The surface this antibody Fv covers, on a helix-turn-helix protein from Pelotomaculum, is assembled from both ends of the target chain. The N-terminal segment and first helix lie against the light chain (LC), a short helix near the C-terminus sits between the two antibody chains, and the tail beyond it runs along the heavy chain (HC).

The target sequence is: MRPTALKLARIKAGLRQNEVSSATGIAITTLSRLENRKARPSLMVLQKLSKVLNTPLDQLAQDYPIKEAQ

The starting design is: VH: QVQLQQPGTELVNPGASLKMSCKTSGYTSTDYFLHWVKQTPGQGLEWIGAILPAGGYTSYSQKFKGKATLTTDTSSSTAYMQLSSLTSEDSAVYYCARWASYDGHYWGQGTSVTVSS VL: QIVLTQSPSSLAVSVGEKVTLSCKSSQSLSVSDSKYNNLAWYQQKSGRSPKLLLHWGFTRASGVPDRFTGSGSGTDFTLTISSVKAEDLAVYYCQQSFKNPRTFGGGTKLEIK

Predicted structure:
Amino acid sequence: MRPTALKLARIKAGLRQNEVSSATGIAITTLSRLENRKARPSLMVLQKLSKVLNTPLDQLAQDYPIKEAQ
Amino acid sequence: QVQLQQPGTELVNPGASLKMSCKTSGYTSTDYFLHWVKQTPGQGLEWIGAILPAGGYTSYSQKFKGKATLTTDTSSSTAYMQLSSLTSEDSAVYYCARWASYDGHYWGQGTSVTVSS
Amino acid sequence: QIVLTQSPSSLAVSVGEKVTLSCKSSQSLSVSDSKYNNLAWYQQKSGRSPKLLLHWGFTRASGVPDRFTGSGSGTDFTLTISSVKAEDLAVYYCQQSFKNPRTFGGGTKLEIK
Repeated sequence: MRPTALKLARIKAGLRQNEVSSATGIAITTLSRLENRKARPSLMVLQKLSKVLNTPLDQLAQDYPIKEAQ
Repeated sequence: QVQLQQPGTELVNPGASLKMSCKTSGYTSTDYFLHWVKQTPGQGLEWIGAILPAGGYTSYSQKFKGKATLTTDTSSSTAYMQLSSLTSEDSAVYYCARWASYDGHYWGQGTSVTVSS
Repeated sequence: QIVLTQSPSSLAVSVGEKVTLSCKSSQSLSVSDSKYNNLAWYQQKSGRSPKLLLHWGFTRASGVPDRFTGSGSGTDFTLTISSVKAEDLAVYYCQQSFKNPRTFGGGTKLEIK
């Protein structure tokens, strides 16, 4: 299975999952599931990841149907 | 099955604005970004921007800020692109597309816009 | 923005010949230890919208014949058609999704003699 755009953006940024978790408040388990296509992100989650990873939101979103807002 | 339906042609006057449609079907439109691409014989393919219907989030290429405005009407599953202050440089084929690496890339058939001189 | 330069701009070949198309990027499209790249190849026939051929580590899209293969890394990428068929008459584009704005190469027009 191809890596997600999220995983590639994290590696490009030189960050570990725990560092992204600390910066965004998103649980490490959620990040792991997103990176492995096991979860759908919300718009809010994508916005946080886009900011921390300096990566356009639509690029991070390409691997998922987006979850409706909570 | 996923379909993106666009009008075939638009003939417009210089200086006018044009709002073109992309009617989506066969998927939940609020779940996916919709991208817009311009194609000319001389300039090739150019990414204009993208919109997520849920929340109205947009992203634009810097070149098209101020020229293109992306909107959606989720009740009709239709996306729109408005081009302002049309000139001959805006004459092109415009595509809408849904790009999802896990679920395929779908393109509309394109709208050919001619700005009459 | 990332500039993609395709060569040749056009070529004409006979059915059954091997074709190699080049795409060169102004910046590396590789991620550190990843074997994947953010480069896609599209086929566009006259009057039609683009059709995805290859993406992400040169994975063929659904329904794409295996005569279409990709190779390359870093800044230099190649699309190979191992035995050209008449239906392969088209313009071929590379596209990067490594950074926004997404950009396309200028295209290579493939003609069949």

Numbering runs sequentially along each chain, and residues without an HC or LC prefix belong to the target. All structures and binding outcomes here are computational predictions, and none has been measured. Each round is built on the working design, the best so far, and compared with it.

Round 1 makes LC N38H, which is predicted to be tolerated, with no real change. The asparagine, in CDR-L1, only grazes L8, and the histidine finds no consistent partner. HC Y57 picks up a contact with L43 elsewhere, but the working design stays as it is.

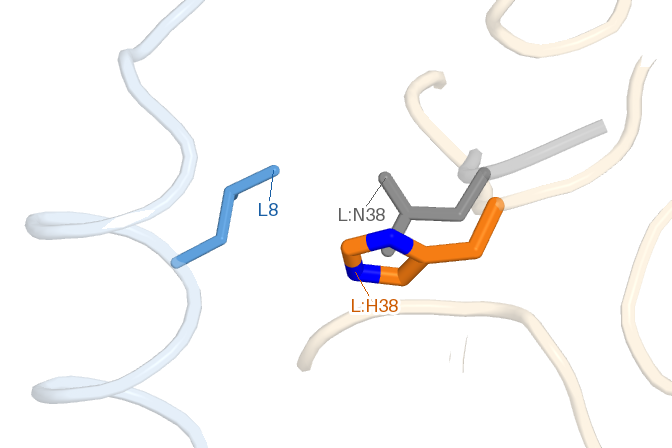
LC N38H beside target L8, with the old side chain in gray, the new one in orange and the target in blue. In every panel, a dashed line is a polar contact in that particular model; the description keeps to bonds found in a majority of the models.

In round 2, HC D31E gives a predicted gain. Both acids, in CDR-H1, form a salt bridge with R40, rest against P65 and make a main-chain hydrogen bond with I66. The new contact is next door, where HC T30 hydrogen-bonds to E68. The extra methylene may let the carboxylate reach R40 while the loop settles more comfortably along the tail. HC E31 is carried forward.

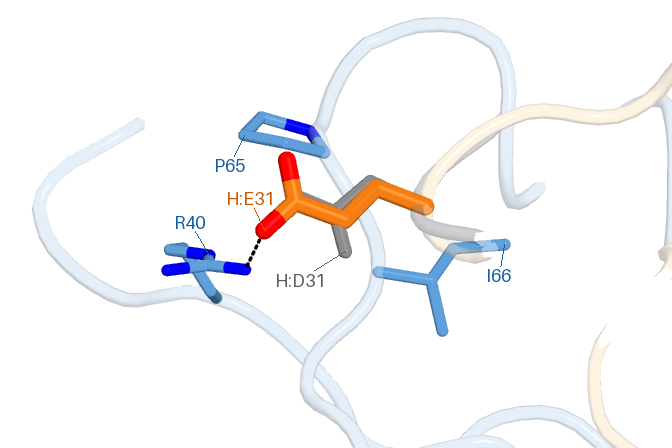
HC D31E with target R40, P65 and I66.

Round 3 tries HC F33Y, and the modelled interface deteriorates sharply. The CDR-H1 phenylalanine lies against L57, D58, A61 and I66, while the tyrosine variant cannot be placed reliably on the target. I infer a close-fitting, largely nonpolar site with little room for a hydroxyl.

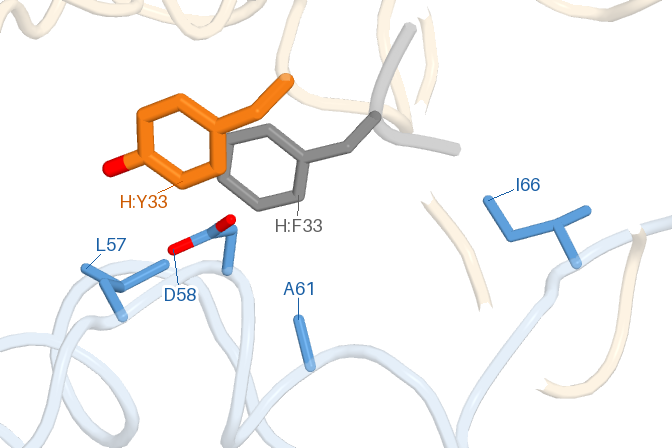
HC F33Y with target L57, D58, A61 and I66.

HC S101L, in round 4, is predicted to be neutral. This CDR-H3 serine hydrogen-bonds to D63; leucine gives that up and leans on R2 and Q62, keeping the main-chain hydrogen bond to Q62. The trade of a polar contact for packing appears even, and the serine stays.

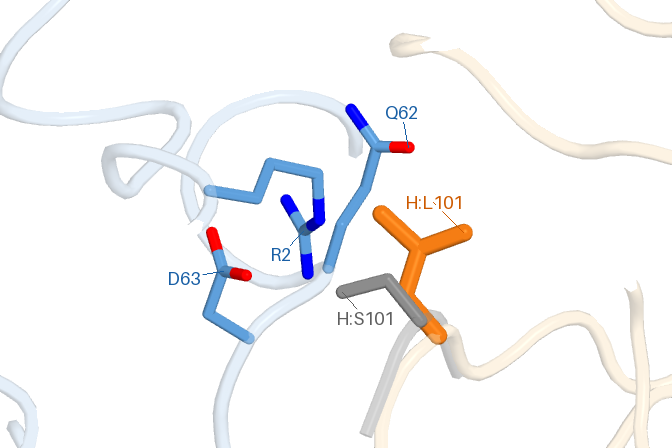
HC S101L with target R2, Q62 and D63.

Round 5 combines HC Y57F, LC N100R and LC R102H, for a large predicted loss. In CDR-H2, the ring of HC residue 57 exchanges L57 for L43. In CDR-L3, LC R100 still touches P56 but lacks the asparagine's hydrogen bonds to D58 and Q59, and LC H102 offers D58 a hydrogen bond in place of a salt bridge. Poorer pairing with D58 is a plausible cause, though the three mutations cannot be separated.

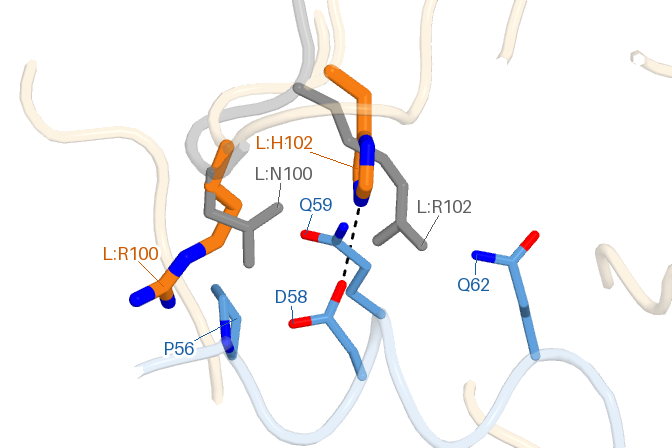
LC N100R and LC R102H with target P56, D58, Q59 and Q62.

With LC Y36F in round 6, predicted binding is essentially unchanged. The CDR-L1 tyrosine lies against R2 and P3, and phenylalanine retains P3 alone. The hydroxyl seems to contribute little, but removing it brings no benefit, so the tyrosine remains.

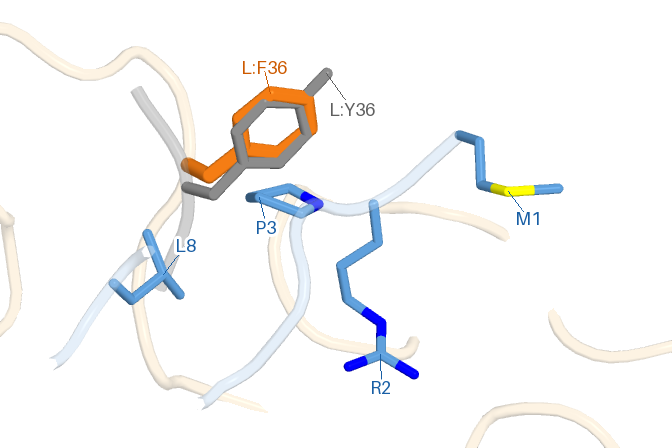
LC Y36F with target M1, R2, P3 and L8.

Round 7 makes HC F33S, which is predicted to be severely damaging. Serine only brushes D58 and A61 and no longer reaches L57 or I66. HC Y32 also loses P65, and a new contact between HC A50 and D58 does not compensate. Taken with the tyrosine result, this suggests a site that needs filling as well as a close fit.

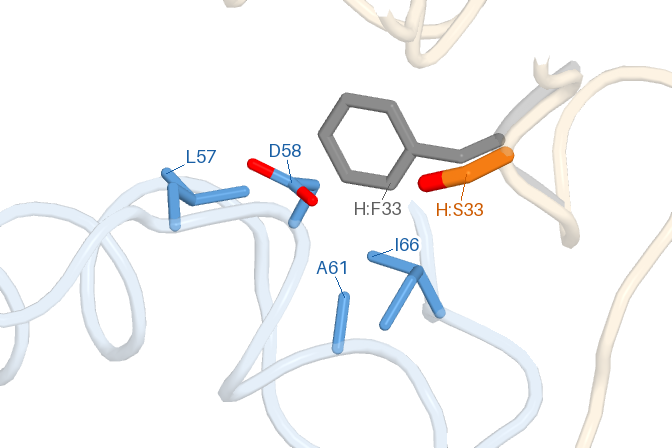
HC F33S with target L57, D58, A61 and I66.

LC D33T, in round 8, leaves the modelled interface about as good as before. Neither side chain at this CDR-L1 position has a lasting contact with the target. Hydrogen bonds shuffle elsewhere: HC S101 switches from D63 to Q62, HC Y102 releases the Y64 backbone, and the LC F98 backbone gains K12. The mutation is not kept.

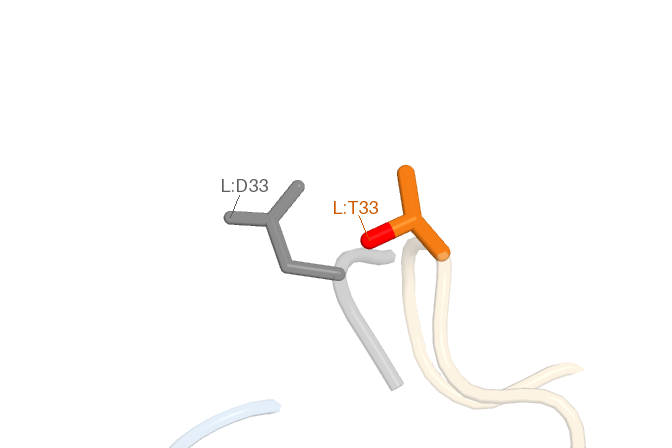
LC D33T, with no target residue near enough to be drawn.

In round 9, LC Y36D is expected to hurt. Aspartate keeps a contact with P3 but loses R2, forming no salt bridge despite the opposite charge, and HC T30 lets go of E68. Phenylalanine also lost R2 without penalty, so the likelier explanation is that an aromatic ring covers this proline better than a small carboxylate does.

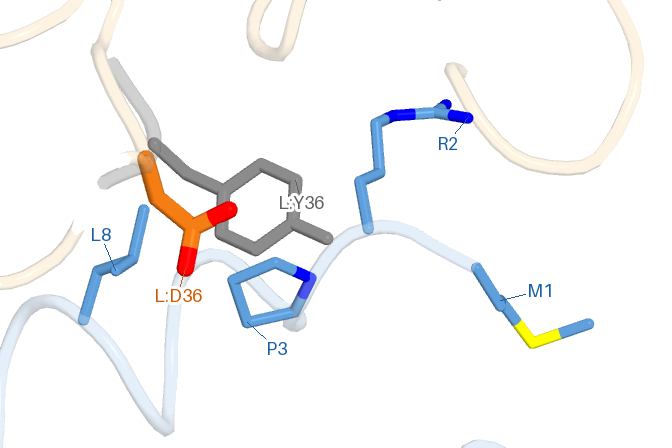
LC Y36D with target M1, R2, P3 and L8.

Round 10 brings LC T59S, which is predicted to be tolerated without any gain. The CDR-L2 threonine rests against R2, which serine hardly reaches. That peripheral contact seems to be worth little, and the working design is unchanged.

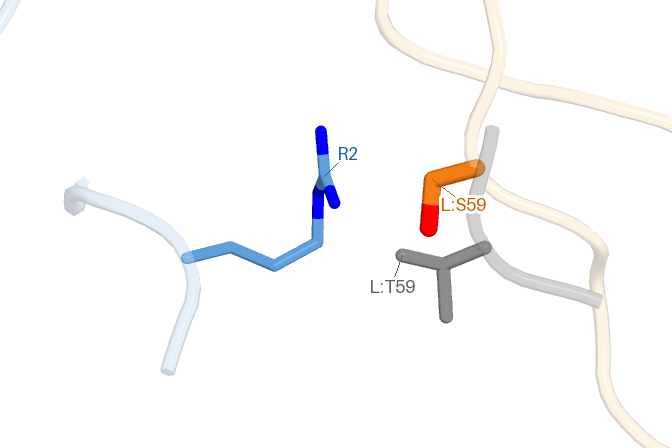
LC T59S with target R2.

HC L52R, in round 11, produces a large predicted loss. The CDR-H2 leucine sits against I66; arginine keeps that contact, adds L43 and forms a salt bridge with E68. Elsewhere, HC A50 and HC Y57 gain contacts, while LC N100 loses its hydrogen bond to Q59. These changes do not explain so large a drop, though placing a charge between L43 and I66 may cost more in desolvation than the salt bridge returns.

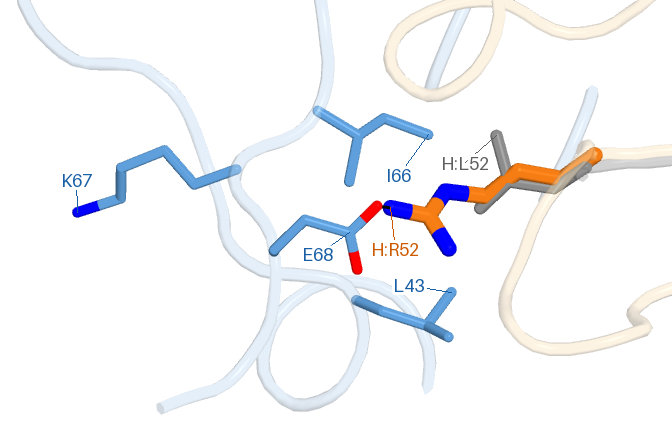
HC L52R with target L43, I66, K67 and E68.

Round 12 tests LC N100F, with a neutral predicted outcome. Phenylalanine stays against P56 but cannot make the asparagine's hydrogen bonds to D58 and Q59. Those bonds are apparently dispensable, or offset by the ring, so their loss alone is unlikely to explain round 5. The asparagine is retained.

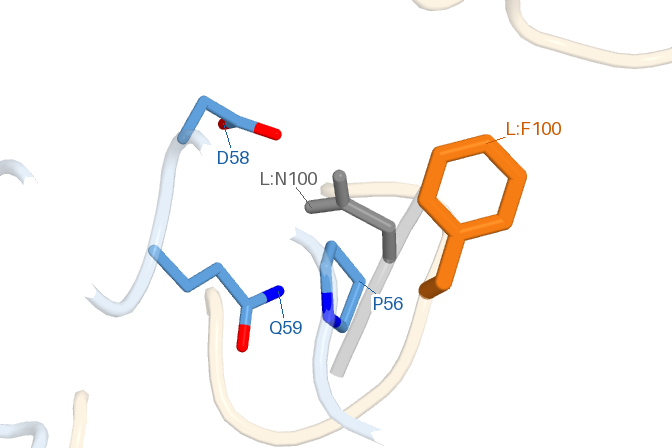
LC N100F with target P56, D58 and Q59.

In round 13, HC F33W makes the modelled interface deteriorate badly. As with tyrosine, no trustworthy bound arrangement emerges, so there are no new contacts to interpret. The indole is probably too bulky for the space among L57, D58, A61 and I66. Being aromatic is evidently not enough here.

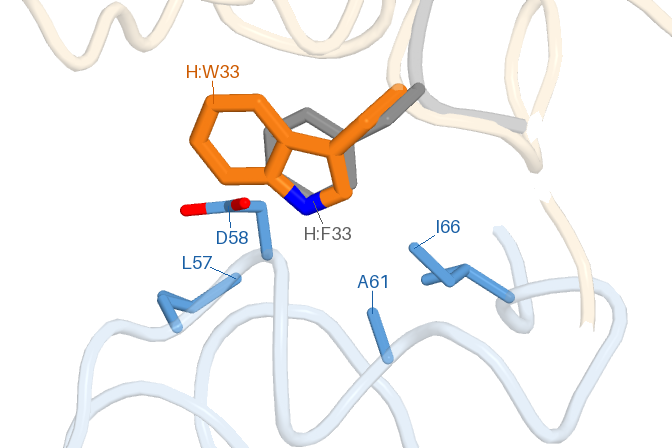
HC F33W, overlaid on the working design's pose, with target L57, D58, A61 and I66.

HC T30Y, in round 14, is predicted to be damaging. The CDR-H1 threonine hydrogen-bonds to E68, whereas tyrosine merely lies against it. HC F33 also loses I66, and LC W56 loses A5. A small hydroxyl-bearing side chain seems to suit this glutamate better than a ring, whose bulk may disturb the fit of the tail.

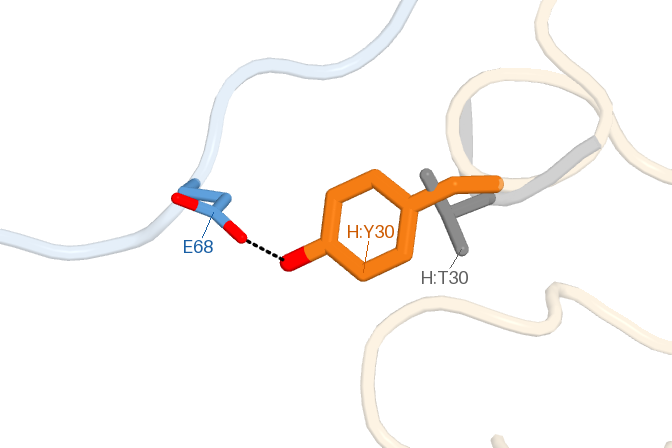
HC T30Y with target E68.

Round 15 introduces HC F33K, HC W99T and LC N100K together, and the predicted loss is large. The variant has no dependable binding pose. It gives up the ring against L57, D58, A61 and I66, a CDR-H3 tryptophan that skims Q62, and the asparagine beside P56, D58 and Q59. Earlier rounds make HC F33K the natural suspect, but this one does not isolate it.

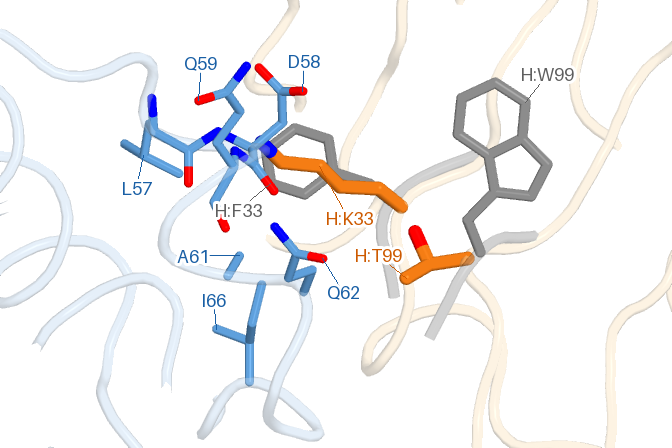
HC F33K and HC W99T, overlaid on the working design's pose, with target L57, D58, Q59, A61, Q62 and I66.

In round 16, LC F98W is predicted to be advantageous. Both rings, in CDR-L3, lie against K12, and the only other change is that LC N100 loses its hydrogen bond to Q59. The contacts alone therefore do not account for the gain. An indole does offer a broader, more electron-rich face to a lysine, which may be the reason. LC W98 joins the working design.

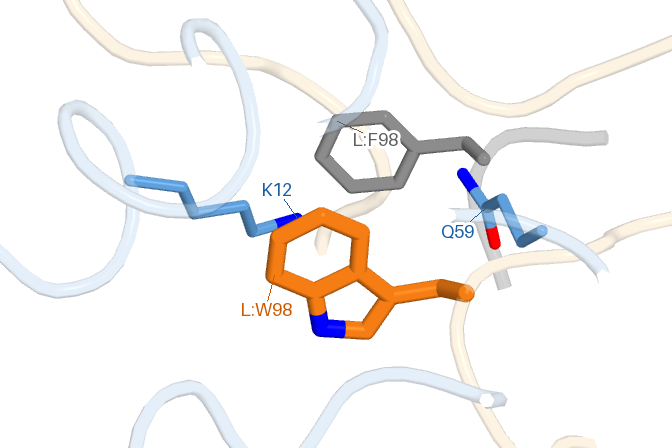
LC F98W with target K12 and Q59.

Round 17 combines LC V31I, LC S97R and LC R102K, and the modelled interface improves. In CDR-L1, isoleucine keeps the valine's contact with L8. In CDR-L3, LC R97 lies against Q59, which the serine scarcely reached, and LC K102 preserves the salt bridge with D58. LC W98 also gains A9. Fuller packing with the charge pair intact is a reasonable reading, but no single mutation can take the credit. All three are carried forward.

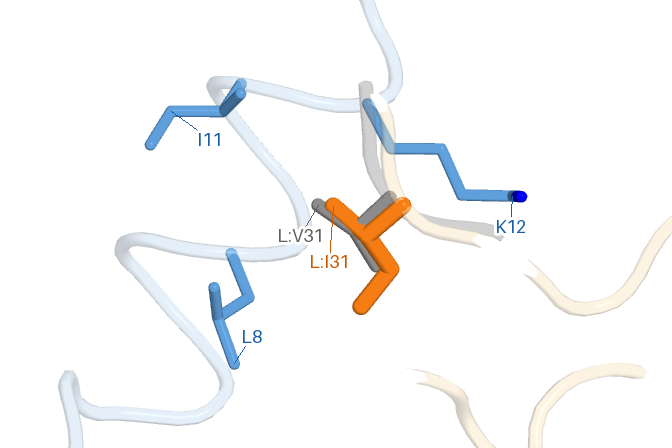
LC V31I with target L8, I11 and K12.

HC E31W, in round 18, is expected to hurt. Tryptophan touches I66 but loses the salt bridge with R40, the contact with P65 and the main-chain hydrogen bond. Its neighbours change too: HC T28 and HC Y32 now meet I66, while HC T30 loses E68, HC Y32 loses P65 and HC F33 loses I66. The acid shared by aspartate and glutamate probably helps hold this loop in register with the tail, and the glutamate stays.

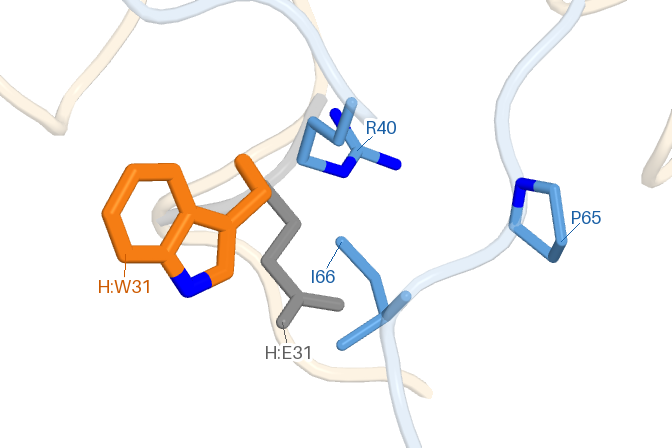
HC E31W with target R40, P65 and I66.

The best design overall is the one from round 17, carrying HC D31E with LC V31I, S97R, F98W and R102K. It shows a large predicted gain over the start, and its interface is modelled with confidence.

Its sequence is: VH: QVQLQQPGTELVNPGASLKMSCKTSGYTSTEYFLHWVKQTPGQGLEWIGAILPAGGYTSYSQKFKGKATLTTDTSSSTAYMQLSSLTSEDSAVYYCARWASYDGHYWGQGTSVTVSS VL: QIVLTQSPSSLAVSVGEKVTLSCKSSQSLSISDSKYNNLAWYQQKSGRSPKLLLHWGFTRASGVPDRFTGSGSGTDFTLTISSVKAEDLAVYYCQQRWKNPKTFGGGTKLEIK

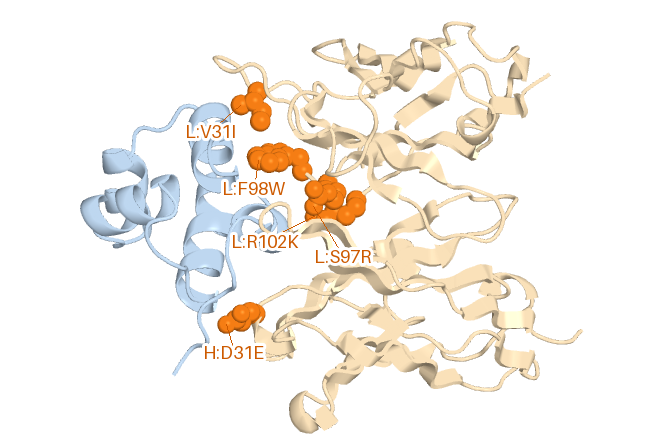
The whole final complex, with the target in pale blue, the binder in pale orange and the side chains that differ from the start as orange spheres.

On the heavy-chain side, the predictions favor phenylalanine at HC 33, against L57, D58, A61 and I66; larger, smaller and more polar replacements all fare much worse. Around it they favor a nonpolar HC L52 against L43 and I66, a small hydrogen-bonding HC T30 for E68, and an acid at HC 31 for R40, with glutamate ahead of aspartate. HC Y32 and HC Y102 flank P65, and the CDR-H3 backbone pairs with Q62.

On the light-chain side, they favor an aromatic ring at LC 36 over P3, and tryptophan at LC 98, which ends up against A9, K12, T55 and Q59. LC W56, never varied, covers R2, A5, L8 and Q62. LC I31 on L8, LC R97 on Q59 and LC K102 opposite D58 are supported only as a group, and a positive charge at LC 102 looks worth keeping. HC 101 and LC 33, 38, 59 and 100 each accept the single substitution tried. What the predictions argue against is altering HC F33, putting arginine at HC 52 or aspartate at LC 36, and replacing the polar side chains at HC 30 and 31 with bulky rings.